User: The target is a Roadblock/LAMTOR2 domain-containing protein from a Nitrososphaerota archaeon: MPQTSDRKLQRKSLKKLIDELFGIDPRIRFIAVYHGQYIIAGGMRPDIESHDPDDEARDIDLQLEKIGEILRTWQRWFGKLYAFTLRYERVNLVFQPLGGERFLVMSTEPQLDPSGVMMKVEAHSSYRTLTEEIP

The starting design is a 69-residue minibinder: HNDDDFAGRRFGSRRERMMYELLQIQRALYRVPIAFLQQFGDDEEDQRLLAKLQAQLAEVEAEMARLAQ

How does it sit on the target?

Expert: It has no reliably predicted placement. All structures and binding outcomes here come from computation, not measurement.

User: Evaluate the effect of the binder replacement L23K on affinity.

Expert: Leu23, in the binder's first helix, has no dependable contacts. Predicted affinity shows no discernible change, so the start remains the running best. Lys23 hydrogen-bonds to target Gln63, apparently for little net gain.

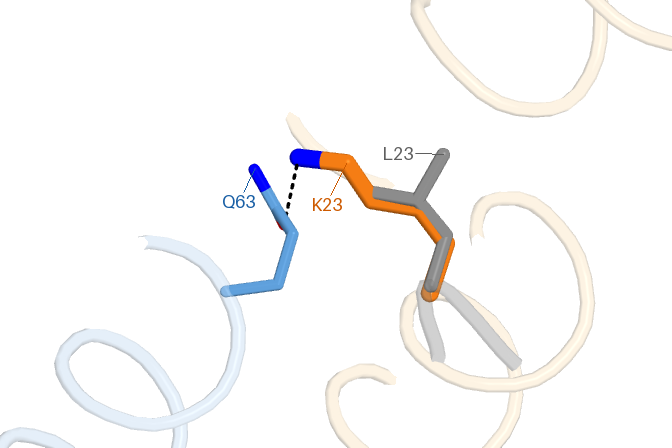
L23K beside target Gln63, with the old side chain gray, the new one orange and target residues blue. In every panel, a dashed line is a polar contact in that particular model; a bond that most other predictions lack is treated as absent in the text.

User: Does H1D leave affinity intact?

Expert: His1 begins the binder's opening loop, with no assignable partner. Yes, predicted affinity is intact. The mutant's placement is also uncertain, and His1 stays.

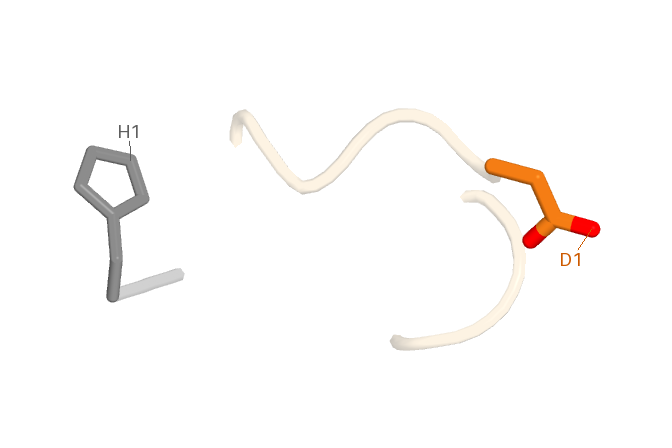
H1D, with the old binder laid onto the new pose and no target residue close enough to draw.

User: How does D46K compare with the running best?

Expert: Asp46 lies in the binder's second helix, its contacts unresolved. The mutant is predicted to underperform and is dropped. Reversing the charge may be unfavorable, but neither model is reliable enough to show why.

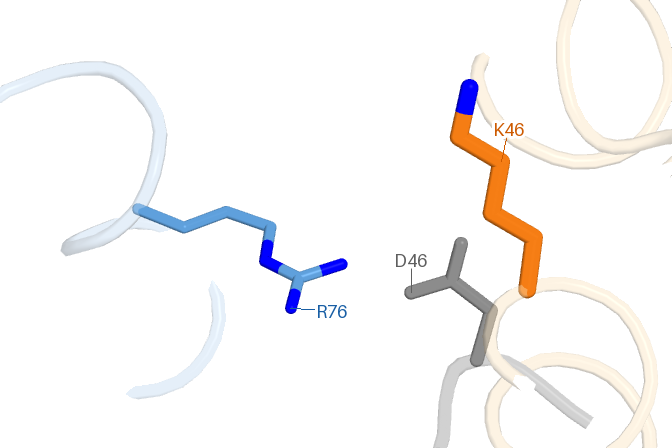
D46K with target Arg76.

User: Would the binder bind better or worse after I25L?

Expert: Ile25, in the binder's first helix, has no established contacts. Neither: predicted binding is similar, so isoleucine stays. Leu25 rests against target Ile67 and Leu86, a hydrophobic patch that plausibly accepts either isomer.

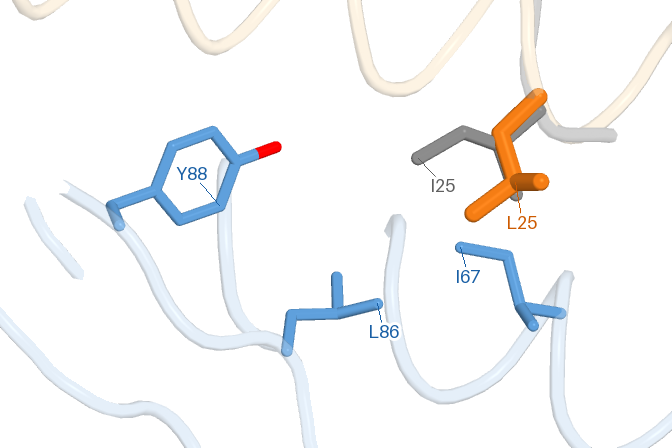
I25L with target Ile67, Leu86 and Tyr88.

User: Briefly, what is the expected effect of F6Y?

Expert: Phe6, in the binder's opening loop, has no clear partner. No effect on binding is expected. The added hydroxyl leaves the pose unresolved, and Phe6 remains.

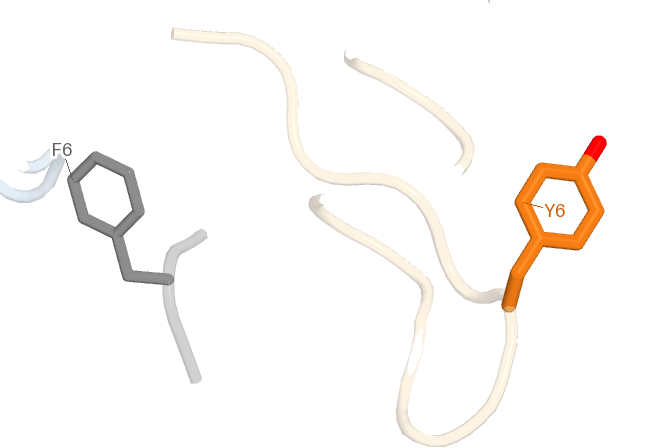
F6Y, with the old binder superimposed on the new pose and no target residue within drawing range.

User: Evaluate the effect of M19I on affinity.

Expert: Met19 is in the binder's first helix, with no trustworthy contacts. Predicted affinity increases, making this mutant the running best. Ile19 lies against target Asp59, Ile60 and Gln63. Its compact, branched side chain may fit this helical surface with less loss of freedom than flexible methionine.

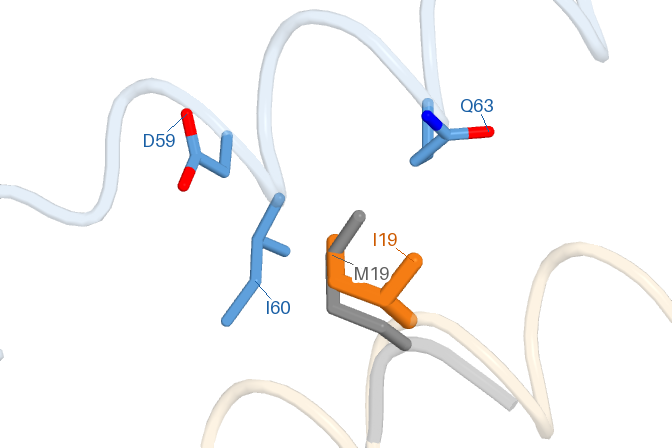
M19I with target Asp59, Ile60 and Gln63.

User: Does V32Q leave affinity intact?

Expert: Binder Val32, in the first helix, packs against target Trp74. No, predicted affinity actually increases, and V32Q joins M19I in the running best. Gln32 only grazes Trp74, while binder Phe36 now settles against that ring. Binder Leu29 loses its packing with target Trp74, as does binder Pro33 with target Trp77. The gain may come from this rearrangement more than from glutamine's own contact.

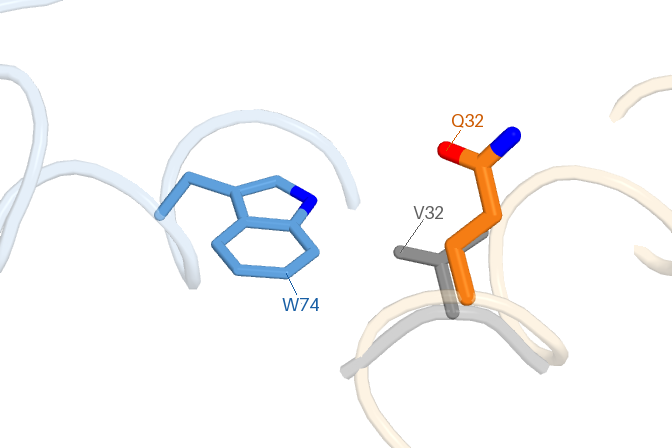
V32Q beside target Trp74.

User: How does L53Y compare with the running best?

Expert: Leu53, in the binder's second helix, just brushes target Thr73. The mutant is predicted to underperform badly and is discarded. It has no dependable pose, perhaps because the bulky ring disturbs packing between the binder's helices.

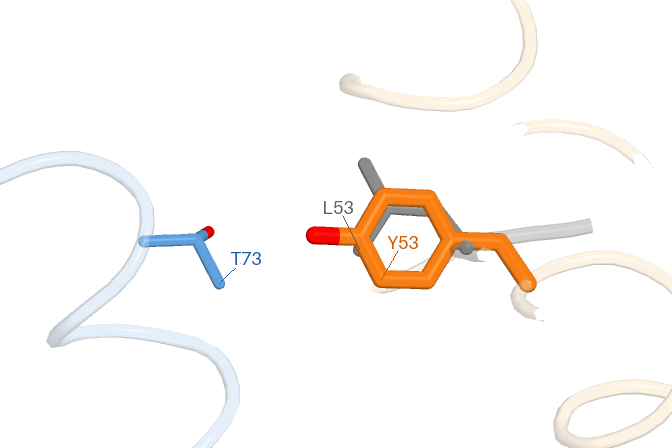
L53Y with target Thr73.

User: Would binding be better or worse after Q26H?

Expert: Gln26, in the binder's first helix, hydrogen-bonds to target Gln63 and lies against target Ile67 and Ile70. Much worse, the prediction says, so Gln26 stays. The mutant's placement becomes uncertain. Histidine can form hydrogen bonds too, but its rigid ring probably cannot reproduce glutamine's reach and geometry.

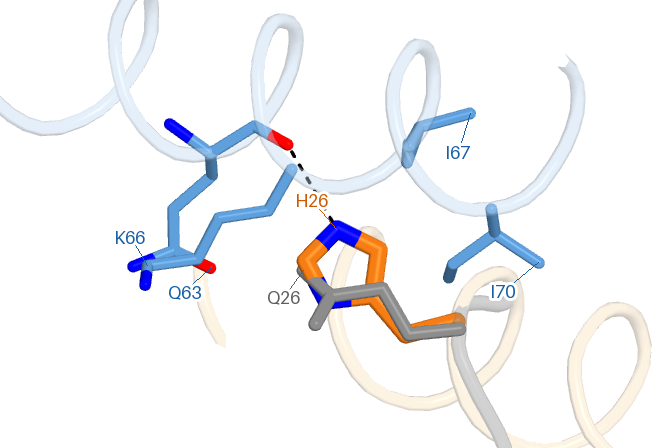
Q26H with target Gln63, Lys66, Ile67 and Ile70.

User: In short, what should L37Y do to binding?

Expert: Leu37, in the binder's first helix, makes glancing contact with target Trp77. The replacement is expected to diminish binding greatly and is not kept. Tyr37 skims target Thr73, Arg76 and Trp77 without seating firmly. The larger, more polar ring may fit poorly, though such light contacts hardly explain so large a loss.

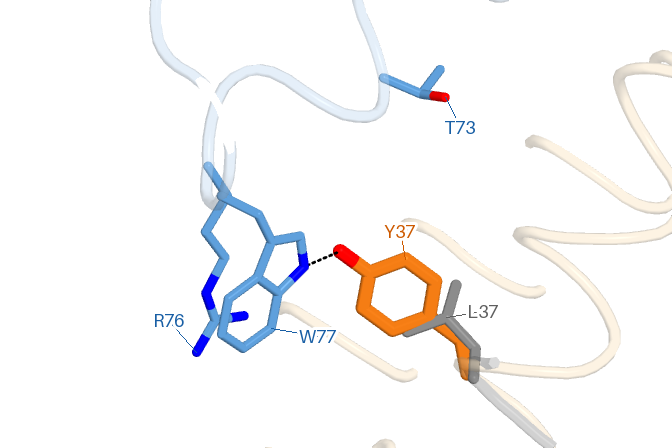
L37Y with target Thr73, Arg76 and Trp77.

User: Evaluate the effect of E21I on affinity.

Expert: Glu21, in the binder's first helix, scarcely reaches target Tyr88. Predicted affinity decreases sharply, so glutamate remains. The mutant cannot be placed reliably, and the faint original contact does not explain why.

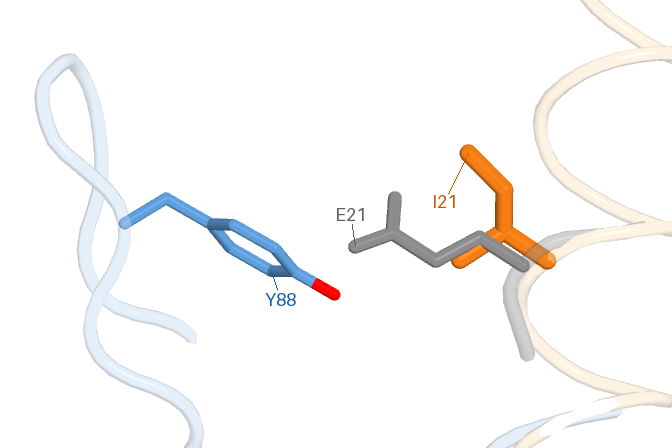
E21I beside target Tyr88.

User: Does Q26M leave affinity intact?

Expert: Binder Gln26 has its hydrogen bond to target Gln63 and its packing against target Ile67 and Ile70. No, predicted affinity drops steeply, and the mutant is set aside. No convincing pose emerges. Methionine has similar length but no amide, which, together with the histidine result, suggests a need for a precisely placed hydrogen bond.

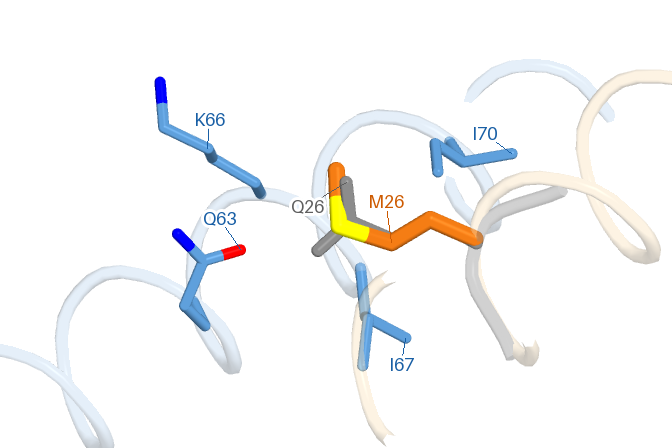
Q26M with target Gln63, Lys66, Ile67 and Ile70.

User: Evaluate L22T against the running best.

Expert: Leu22, in the binder's first helix, nestles against target Ile60 and Gln63. The mutant is predicted to fall far short, so leucine stays. The pose is no longer well defined. Threonine is shorter, more polar and less suited to helices, so it probably cannot sustain that packing.

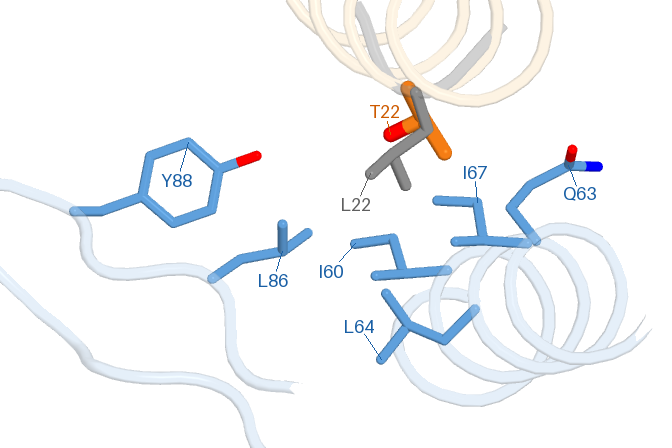
L22T laid onto the earlier design's pose, with target Ile60, Gln63, Leu64, Ile67, Leu86 and Tyr88.

User: Would the binder bind better or worse after P33I?

Expert: Pro33, within the binder's first helix, rests on target Trp74. Much better, by prediction, and P33I joins M19I+V32Q in the running best. Ile33 keeps the Trp74 contact, and binder Leu37 now packs against target Trp77. Proline lacks the backbone NH used in helical hydrogen bonding, so replacing it may regularize the helix while presenting a good hydrophobic surface to the tryptophans.

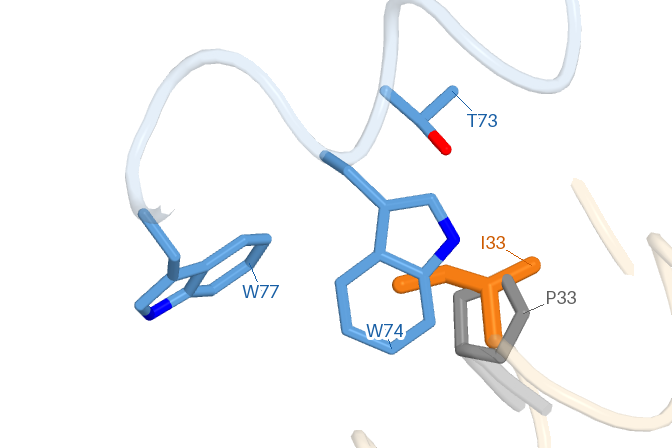
P33I with target Thr73, Trp74 and Trp77.

User: Briefly, what is the expected effect of R15K?

Expert: Arg15, in the binder's first helix, leans on target Glu56 and forms a salt bridge with target Asp59. No effect on binding is expected, and arginine stays. Lys15 preserves both interactions, suggesting that either long, positive side chain suits this acidic patch.

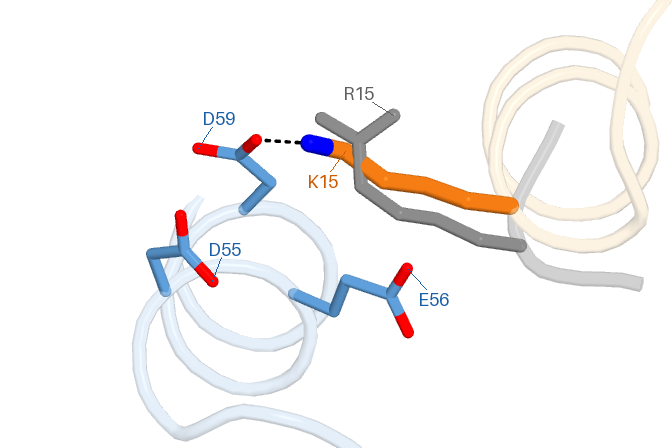
R15K with target Asp55, Glu56 and Asp59.

User: Evaluate the effect of E45W on affinity.

Expert: Glu45, in the binder's second helix, lightly contacts target Arg76. There is no discernible effect on predicted affinity, so the running best stands. Trp45 lies against that arginine, and binder Asp43 gains a salt bridge to it. These additions may merely offset the loss of a nearby negative charge.

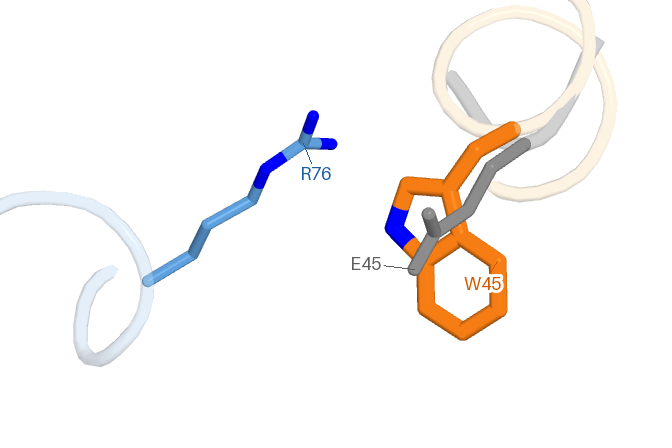
E45W beside target Arg76.

User: Does R10H leave affinity intact?

Expert: Arg10, in the binder's opening loop, has no persistent target contact. Yes, modelled affinity is intact, and Arg10 is retained. His10 finds no lasting partner either, which probably explains the tolerance.

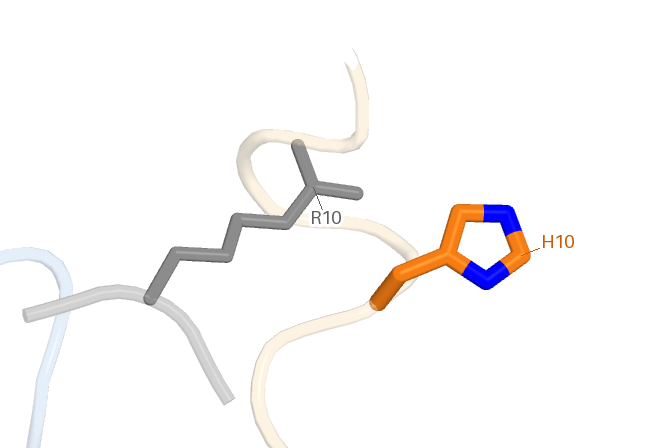
R10H, with the old binder overlaid on the new pose and no target residue near enough to show.

User: How does L29F compare with the running best?

Expert: Leu29, in the binder's first helix, sits against target Leu71. The mutant is predicted to underperform and is dropped. Phe29 reaches target Ile67 as well as Leu71, and binder Gln26 gains contact with target Lys66. Despite touching more, the ring may crowd a space better suited to leucine.

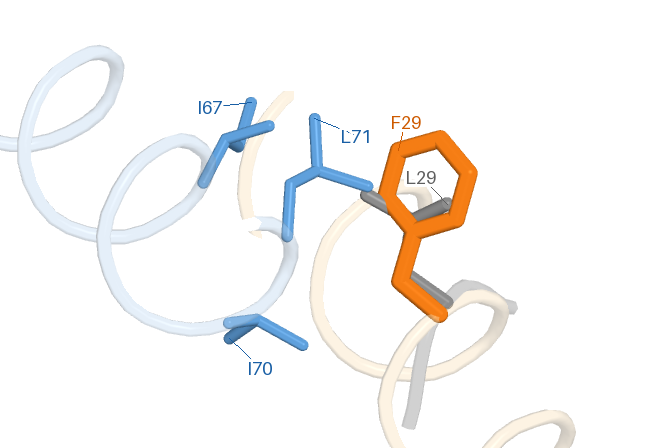
L29F with target Ile67, Ile70 and Leu71.

User: Would binding be better or worse after A7E?

Expert: Ala7, in the binder's opening loop, has no consistent target partner. Neither: predicted binding is similar, and alanine stays. Glu7 is equally unengaged. Binder Ile19 loses its packing against target Gln63, apparently at little cost.

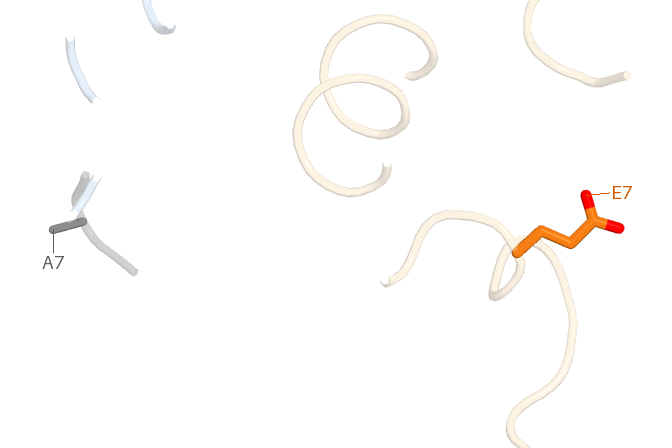
A7E, with the old binder aligned to the new pose and no target residue close enough to draw.

User: Which design is best overall?

Expert: The one carrying M19I+V32Q+P33I, which has a confidently modelled interface and is predicted to bind far better than the start: HNDDDFAGRRFGSRRERMIYELLQIQRALYRQIIAFLQQFGDDEEDQRLLAKLQAQLAEVEAEMARLAQ

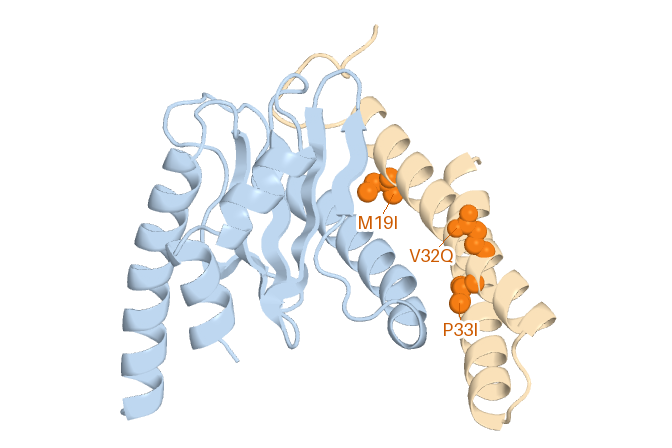
The whole final complex, with the target pale blue, the binder pale orange and side chains that differ from the start as orange spheres.

User: What does this target want from a binder?

Expert: The predictions favor a helix with a mostly hydrophobic face, flanked by complementary charges. At one end, binder position 15 takes arginine or lysine against target Glu56 and Asp59, and binder Phe11 also rests on Glu56. At the other, binder Asp46 forms a salt bridge with target Arg76, which may explain why lysine there fares worse.

In the middle, binder Met18, Ile19 and Leu22 gather around target Ile60. Binder Ile25 meets target Ile67 and Leu86, while binder Leu29 and Tyr30 cover target Leu71 and Ile70 respectively. Medium-sized aliphatic side chains are favored at 19, 22, 25 and 29. Among them, binder Gln26 supplies a hydrogen bond to target Gln63, and neither histidine nor methionine substitutes for it.

Farther along, binder Ile33, Phe36 and Leu37 cover the target's Trp74 and Trp77 patch. Here the predictions favor isoleucine over proline at 33, and glutamine over valine at 32.

They argue against threonine at binder position 22, isoleucine at 21, and the aromatic replacements tried for the leucines at 29, 37 and 53. A residue with little target contact can still matter, and added contacts do not guarantee better predicted binding.